The binder covers a mostly helical surface of a sterol carrier protein from an uncultured archaeon, where exposed leucine, methionine and aromatic side chains are bordered by lysines and an aspartate.

Target sequence: MKEVLDNLVEKVNKRIADDEKYKKKLNDVVKTVLVQFDQDKFYNFKLDKGQISPVSKGEVEADIRIQVPFETFNKIMNKETDALTAYFEKKLQIKASLMDKLLLQDLLK

Starting nanobody: QVQLVESGGGLVQAGGSLRLSCAASGFTVRLRIMYWYRQAPGKEREWVAAIIVLEGETEYADSVKGRFTISRDNAKNTVYLQMNSLKPEDTAVYYCYVYYPEDYWGQGTQVTVSA

Structure prediction before any mutation:
Amino acid sequence: MKEVLDNLVEKVNKRIADDEKYKKKLNDVVKTVLVQFDQDKFYNFKLDKGQISPVSKGEVEADIRIQVPFETFNKIMNKETDALTAYFEKKLQIKASLMDKLLLQDLLK
Amino acid sequence: QVQLVESGGGLVQAGGSLRLSCAASGFTVRLRIMYWYRQAPGKEREWVAAIIVLEGETEYADSVKGRFTISRDNAKNTVYLQMNSLKPEDTAVYYCYVYYPEDYWGQGTQVTVSA
């Protein structure tokens, strides 16, 4: 579970680092993300000044809270489905402002 | 393939109104997030509005809140931008945008607001 998240965070960090204009747009953005896999596996990380922190285990207060079965998460990562489809089917649940949902969509391009 | 075609731009006096349309083909807008952006001469393209089409949830840039409204007509596979109380600083080319599975932009429609 953590390794798959670590790989995603690394990819997103590389994309941000390779685009100086995009990194600058994120400079004022500070968000904490909590990912809950299944019922009881919690991971967290932070977007701060255009950089995503290493993934930590544990439940924290977060601006963006994502709940998803790990099987569904893997399907999204393997492009067997997409996040928006899973969201509309209620398999992926997101508690966040609309602006933060738009931020997530933009980061995960 | 995916195509976005904007229309409804034109010349209007300050305080006036325009409605932009974005007709989509090659995908269903209902299942997507749809966006409006604009680009004034010599400036970078900036976000204006977004809609999660299925849910009808909308958000706006601070500069247009209360004046602009994004909406949709799923039967026509079209999104709209209703622009009221137009100001000269709203002068720009307005673009429709979607990401699915990659970036798609319309050709843009010119909006010119005279003082």

Residues are numbered sequentially along each chain, not by an antibody scheme. All structures and effects come from comparing computed models, and none is measured.

At the start, the binder's CDR1 lies against target L84 and L102 and forms a salt bridge with D82. CDR2 covers target Y87, F88, L98, M99 and K101, while CDR3 gathers around target K109. Each trial edits the parent sequence, meaning the best design so far.

Trial 1 combines T58->I in CDR2 with Y99->I and D103->L in CDR3, and the variant is predicted to bind far less strongly than the parent sequence. Binder T58 only grazes target L98, whereas binder Y99 rests against target K109 and D103 pairs with its charge. The variant has no reliable pose. Stripping the lysine of these partners is a plausible cause, though no edit is isolated.

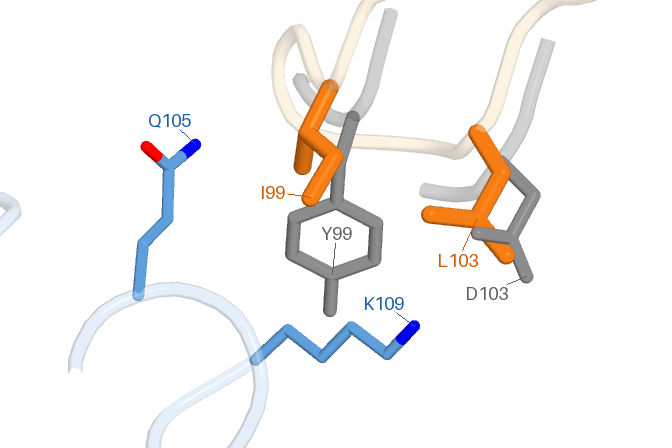
Y99->I and D103->L near target Q105 and K109, with old side chains gray, new ones orange and target residues blue. Only one of the repeated predictions is pictured each time, with dashes for its possible hydrogen bonds; the text counts only contacts that most of the models share.

Trial 2 makes Y99->S alone, a large predicted loss for binding. Serine hydrogen-bonds to target Q105 but gives up the packing on K109. Binder Y97, R32 and A50 also lose their contacts with target K109, D82 and L102, respectively, although binder E55 gains a salt bridge to target K90. The ring may help seat the whole binder.

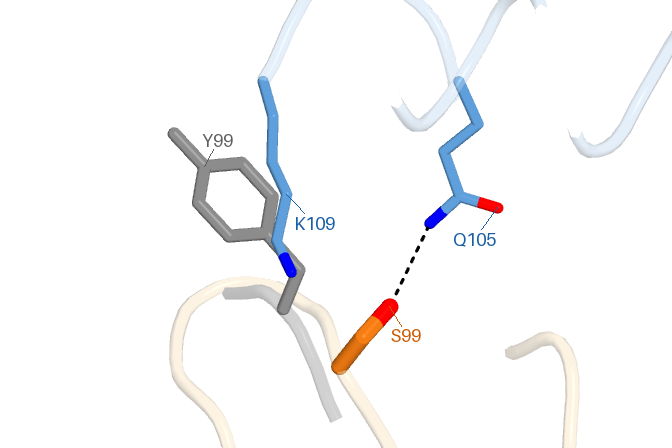
Y99->S beside target Q105 and K109.

With E55->I and Y97->D in trial 3, predicted affinity falls steeply. In the parent sequence, E55 hydrogen-bonds to target Y87 and lies against Y87 and F88, while binder Y97 hydrogen-bonds to target K109. The variant cannot be placed with confidence, and either edit could be responsible.

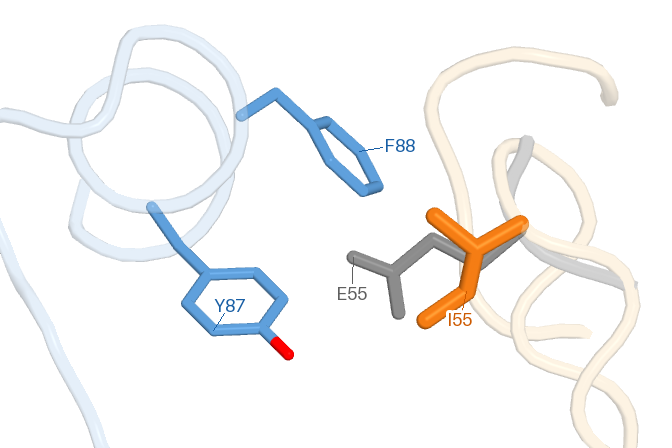
E55->I, overlaid on the parent pose, with target Y87 and F88.

In trial 4, the complex bearing I33->F and L54->Y is modelled as far looser than with the parent sequence. Binder F33 keeps the contacts with target L84 and L102 and also reaches Y87, K101 and Q105. Binder Y54 stays on target F88, and binder Y35 gains a hydrogen bond to target Q105. These broader contacts do not explain the loss.

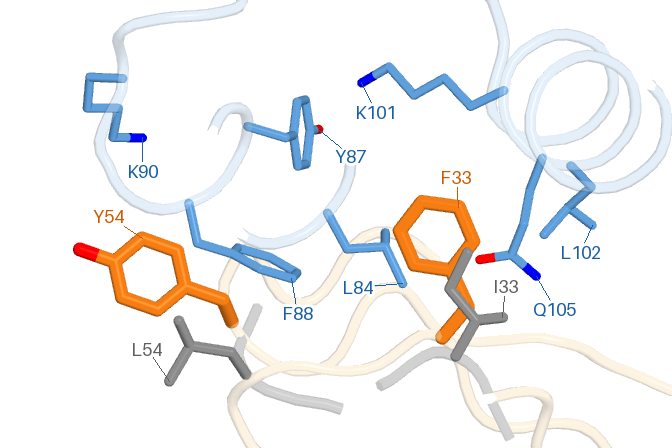
I33->F and L54->Y among target L84, Y87, F88, K101, L102 and Q105.

Trial 5 makes Y100->N in CDR3, and its computed effect on binding is about neutral. The tyrosine only brushes target D82 and asparagine makes no lasting contact, so this ring appears to contribute little. The edit is not kept.

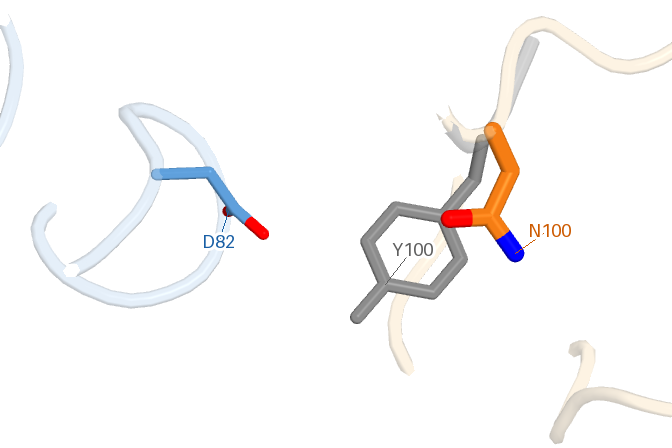
Y100->N near target D82.

In trial 6, the I52->R variant is expected to bind far less strongly than the parent sequence. Binder I52, in CDR2, sits against target F88 and L98. Arginine yields no dependable pose, probably because a long, charged side chain suits this hydrophobic patch poorly.

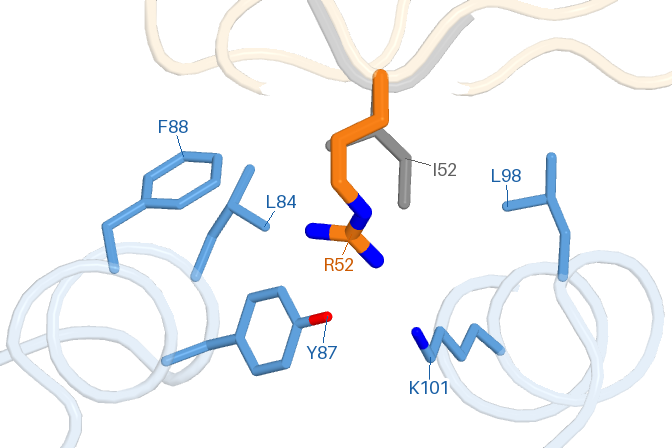
I52->R, overlaid on the parent pose, with target L84, Y87, F88, L98 and K101.

Trial 7 changes CDR1 with V29->I, R30->S and L31->P, together a predicted gain for binding. Previously, binder R30 had no stable contact and L31 only skimmed target L84 and F88. Now S30 and P31 both pack against that phenylalanine, while position 29 stays out of contact. Binder I52 shifts from target F88 to K101, with which binder E55 gains a salt bridge. Compact side chains and a stiffer loop may fit the ring better, but the credit cannot be divided. All three edits enter the parent sequence.

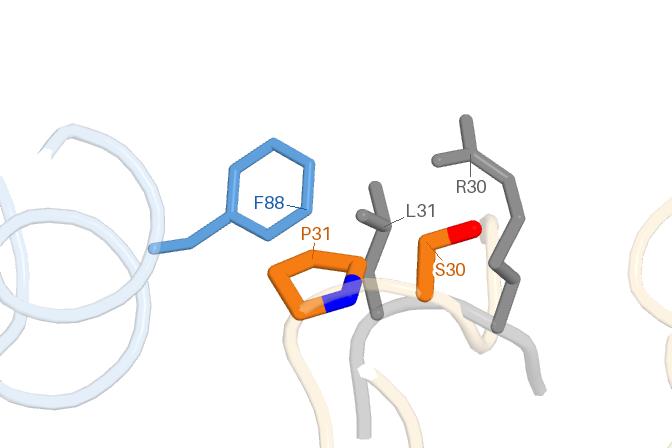
R30->S and L31->P beside target F88.

With T58->L in trial 8, affinity is expected to decrease. Threonine and leucine alike make only glancing contact with target L98, so the contacts offer no explanation.

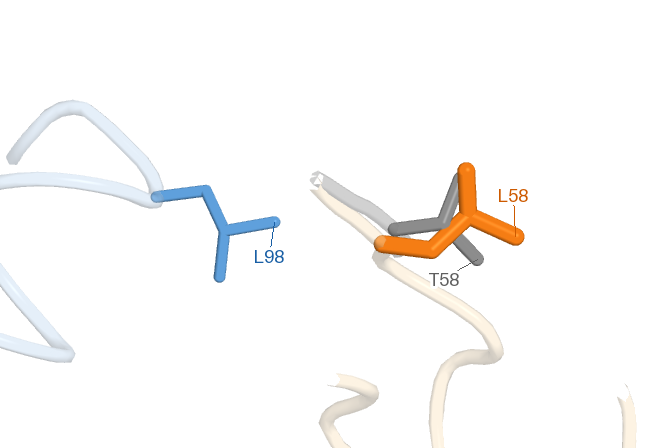
T58->L near target L98.

In trial 9, the complex carrying Y35->F, I52->L and Y99->P is predicted to be much looser. In the parent sequence, Y35 meets target L102, I52 meets target L98 and K101, and Y99 meets target K109. No trustworthy pose emerges. Trial 2 makes the loss of Y99 a suspect, but the edits cannot be judged separately here.

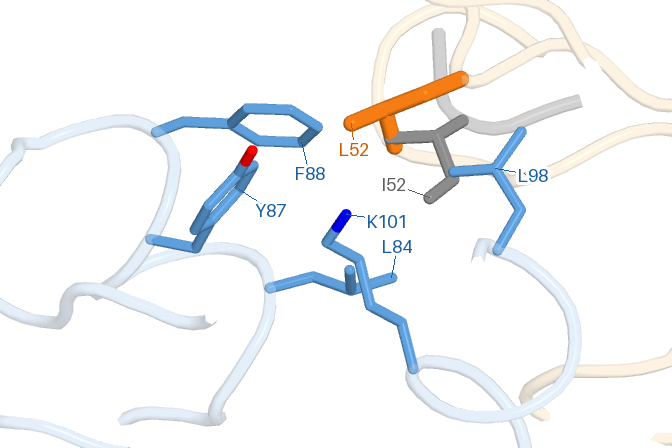
I52->L among target L84, Y87, F88, L98 and K101.

Trial 10 pairs S30->E with E57->W, and the modelled effect is strongly negative. Binder E30 still touches target F88. Binder W57 lies against target L98 and K101 but cannot replace the glutamate's salt bridge to that lysine, and binder E55 loses its bridge too. This suggests that target K101 needs an acidic partner more than added bulk.

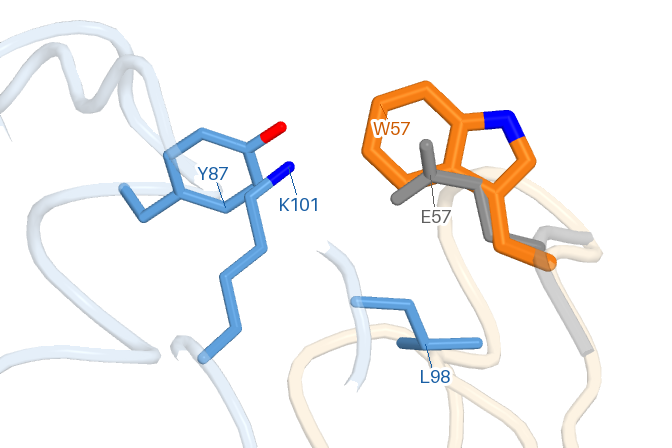
E57->W with target Y87, L98 and K101.

In trial 11, the I52->P variant is computed to bind far more weakly than the parent sequence. Isoleucine packs against target L98 and K101, whereas proline gives no settled pose. It has less reach and lacks a backbone NH, so it may distort the strand leading into the CDR2 turn.

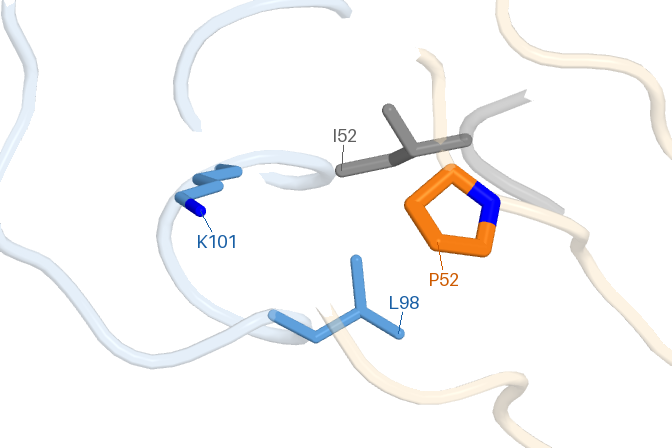
I52->P, overlaid on the parent pose, with target L98 and K101.

Trial 12 brings P31->G, R32->G and Y100->L, a large predicted loss. In the parent sequence, P31 rests on target F88, R32 forms a salt bridge to target D82 and a hydrogen bond to T85, and Y100 now leans on target D82. The variant's placement is uncertain. Adjacent glycines remove the CDR1 side chains and probably loosen the loop as well.

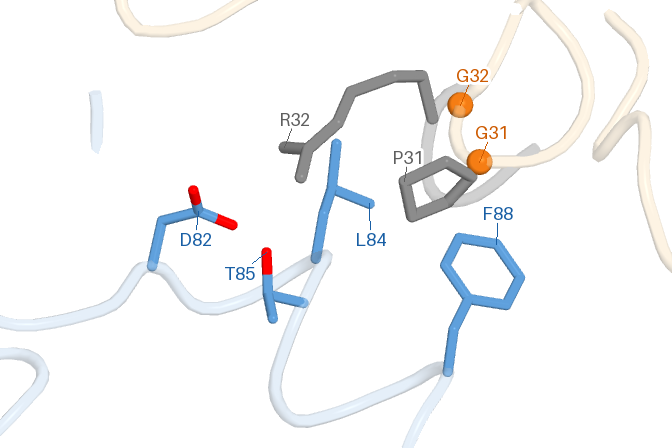
P31->G and R32->G with target D82, L84, T85 and F88.

Given I33->L in trial 13, affinity is predicted to decrease. Leucine touches target L84, L102 and Q105 just as isoleucine does, but binder I52 and E55 lose their contacts with target K101. Moving the side chain's branch point may subtly shift how neighbouring CDR2 sits.

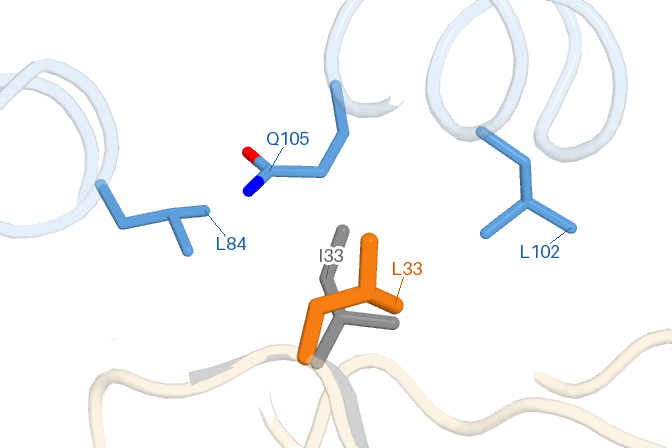
I33->L with target L84, L102 and Q105.

In trial 14, the complex with S30->G, E55->L and Y99->H is expected to be far looser. The edits replace the binder's serine on target F88, its tyrosine on target K109, and the carboxylate linking target Y87 and K101. Leucine cannot make those polar bonds, but without a credible pose the cause remains open.

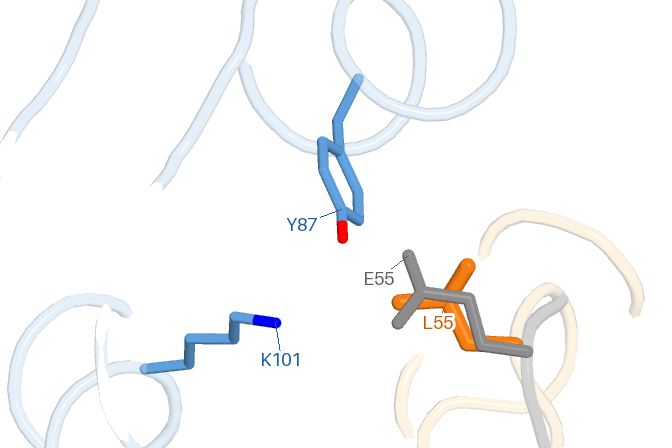
E55->L, overlaid on the parent pose, with target Y87 and K101.

Trial 15 pairs E55->D with P101->K in CDR3, and the predicted effect is positive. The shorter acid keeps the hydrogen bond to target Y87 but gives up packing on it and the salt bridge to target K101. Binder L54 now reaches target Y87. Binder position 101 makes no lasting contact before or after. The CDR2 turn may fit better, though an indirect effect of the new lysine is possible. Both edits are carried forward.

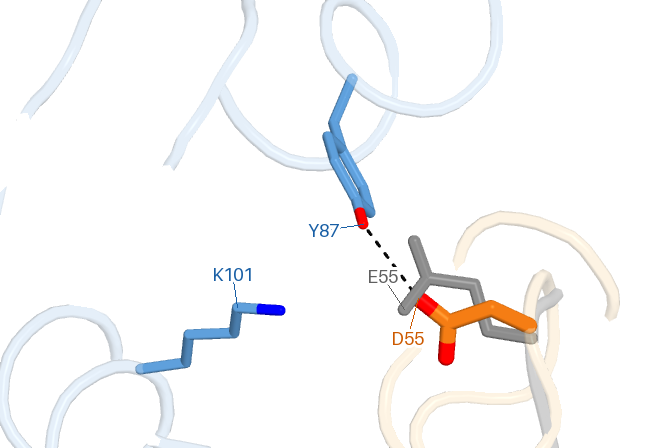
E55->D with target Y87 and K101.

In trial 16, the variant with L54->D and E59->W is predicted to bind much less strongly. Binder L54 covers target Y87 and F88, and binder E59 lies along target L98 and M99. The variant has no convincing pose. A charge against the aromatic pair, or crowding by tryptophan, could account for this.

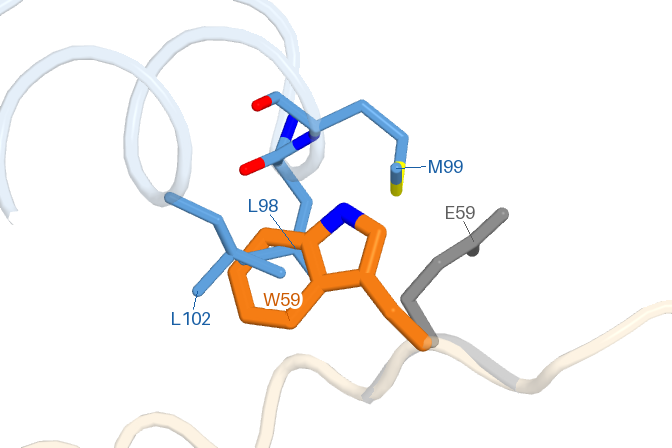
E59->W, overlaid on the parent pose, with target L98, M99 and L102.

Trial 17 makes I52->L alone, a computed gain for binding. Leucine leaves target L98 but stays on K101, and binder D55 now packs against target Y87. Target Q105 trades its contact with binder I33 for a hydrogen bond from Y35 and packing from Y99. The reshaped side chain seems to let the wider interface settle, which suggests that trial 9 suffered from its other edits or its different background. The edit joins the parent sequence.

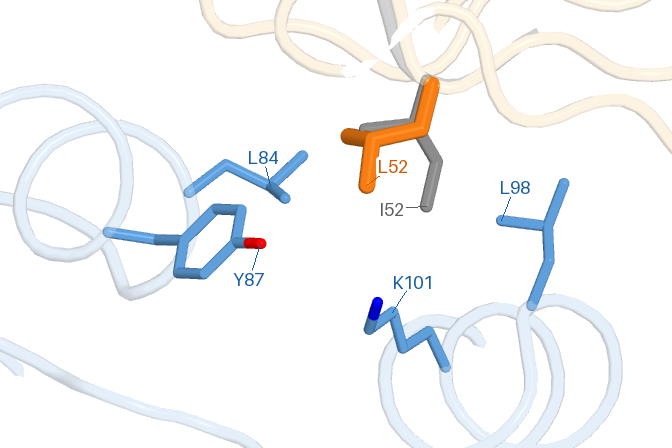
I52->L with target L84, Y87, L98 and K101.

With Y35->L and T58->L in trial 18, predicted affinity stays about the same. Binder L35 keeps the contact with target L102 but loses the hydrogen bond to Q105, and position 58 still only grazes target L98. Binder I33 replaces E59 on that leucine, and binder A50 leaves target L102. The hydrogen bond looks dispensable, although the edits could offset each other. Neither is kept.

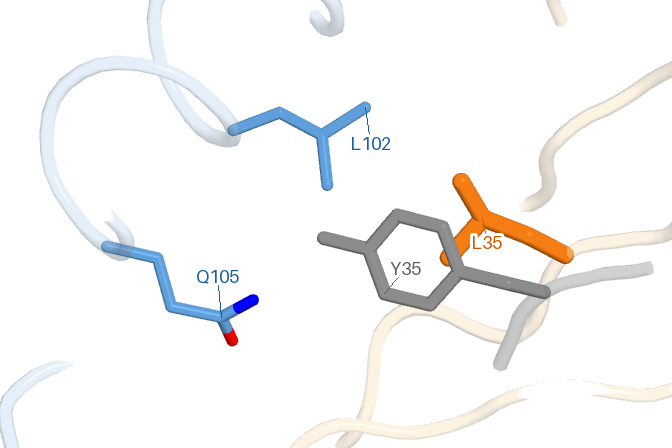
Y35->L with target L102 and Q105.

In trial 19, the complex bearing L54->R and D55->E is modelled as looser than with the parent sequence. Arginine keeps target F88 but loses Y87. Glutamate retains its contacts with target Y87 and spreads onto F88, which gains binder L52 and loses binder S30. Leucine with the shorter acid may fit these rings better, though neither edit is isolated.

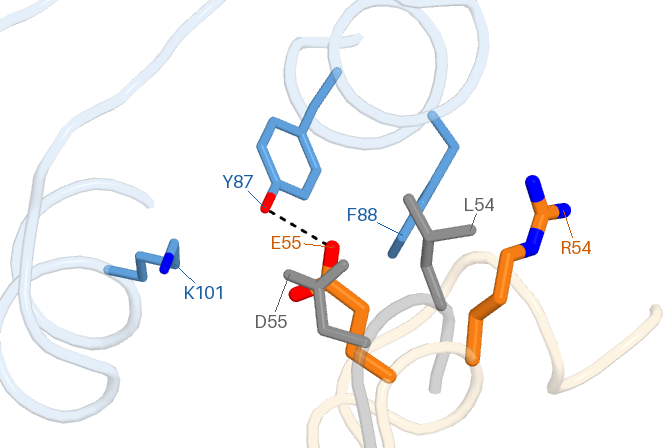
L54->R and D55->E with target Y87, F88 and K101.

The best design is the one from trial 17, carrying V29->I, R30->S, L31->P, I52->L, E55->D and P101->K. It is predicted to bind far better than the starting nanobody, and its interface is modelled with confidence.

Final sequence: QVQLVESGGGLVQAGGSLRLSCAASGFTISPRIMYWYRQAPGKEREWVAAILVLDGETEYADSVKGRFTISRDNAKNTVYLQMNSLKPEDTAVYYCYVYYKEDYWGQGTQVTVSA

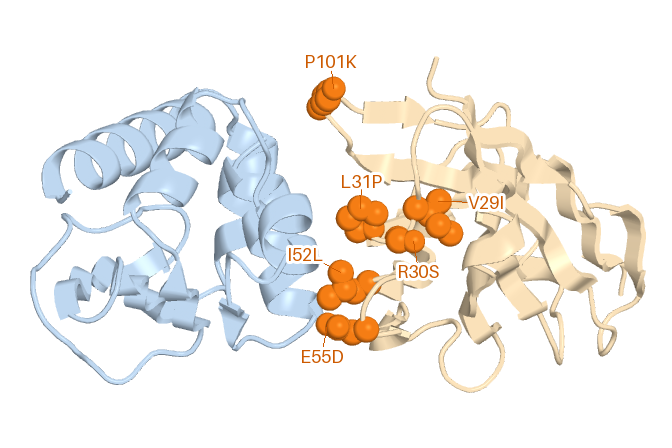
The whole final complex, with the target pale blue, the binder pale orange and side chains that differ from the start as orange spheres.

The predictions favor compact side chains over this target's hydrophobic centre. Binder S30 and P31 cover target F88, binder L54 spans target Y87 and F88, and binder D55 hydrogen-bonds to target Y87, although these positions were only edited in groups. Single edits show that shape matters: isoleucine is preferred to leucine at binder position 33, against target L84 and L102, while leucine is preferred at 52, against target K101.

Around the rim, the models favor keeping complementary charges, with binder R32 facing target D82, binder E57 facing target K101, and binder D103 joining Y97 and the ring of Y99 at target K109. Binder positions 35 and 100 appear more tolerant. The predictions argue against arginine or proline at 52, serine at 99 and leucine alone at 58. With less certainty, because the edits came in combinations, they also disfavor large aromatics at 33, 54, 57 or 59, a charge at 54, a nonpolar residue at 55 and glycines at 30 to 32.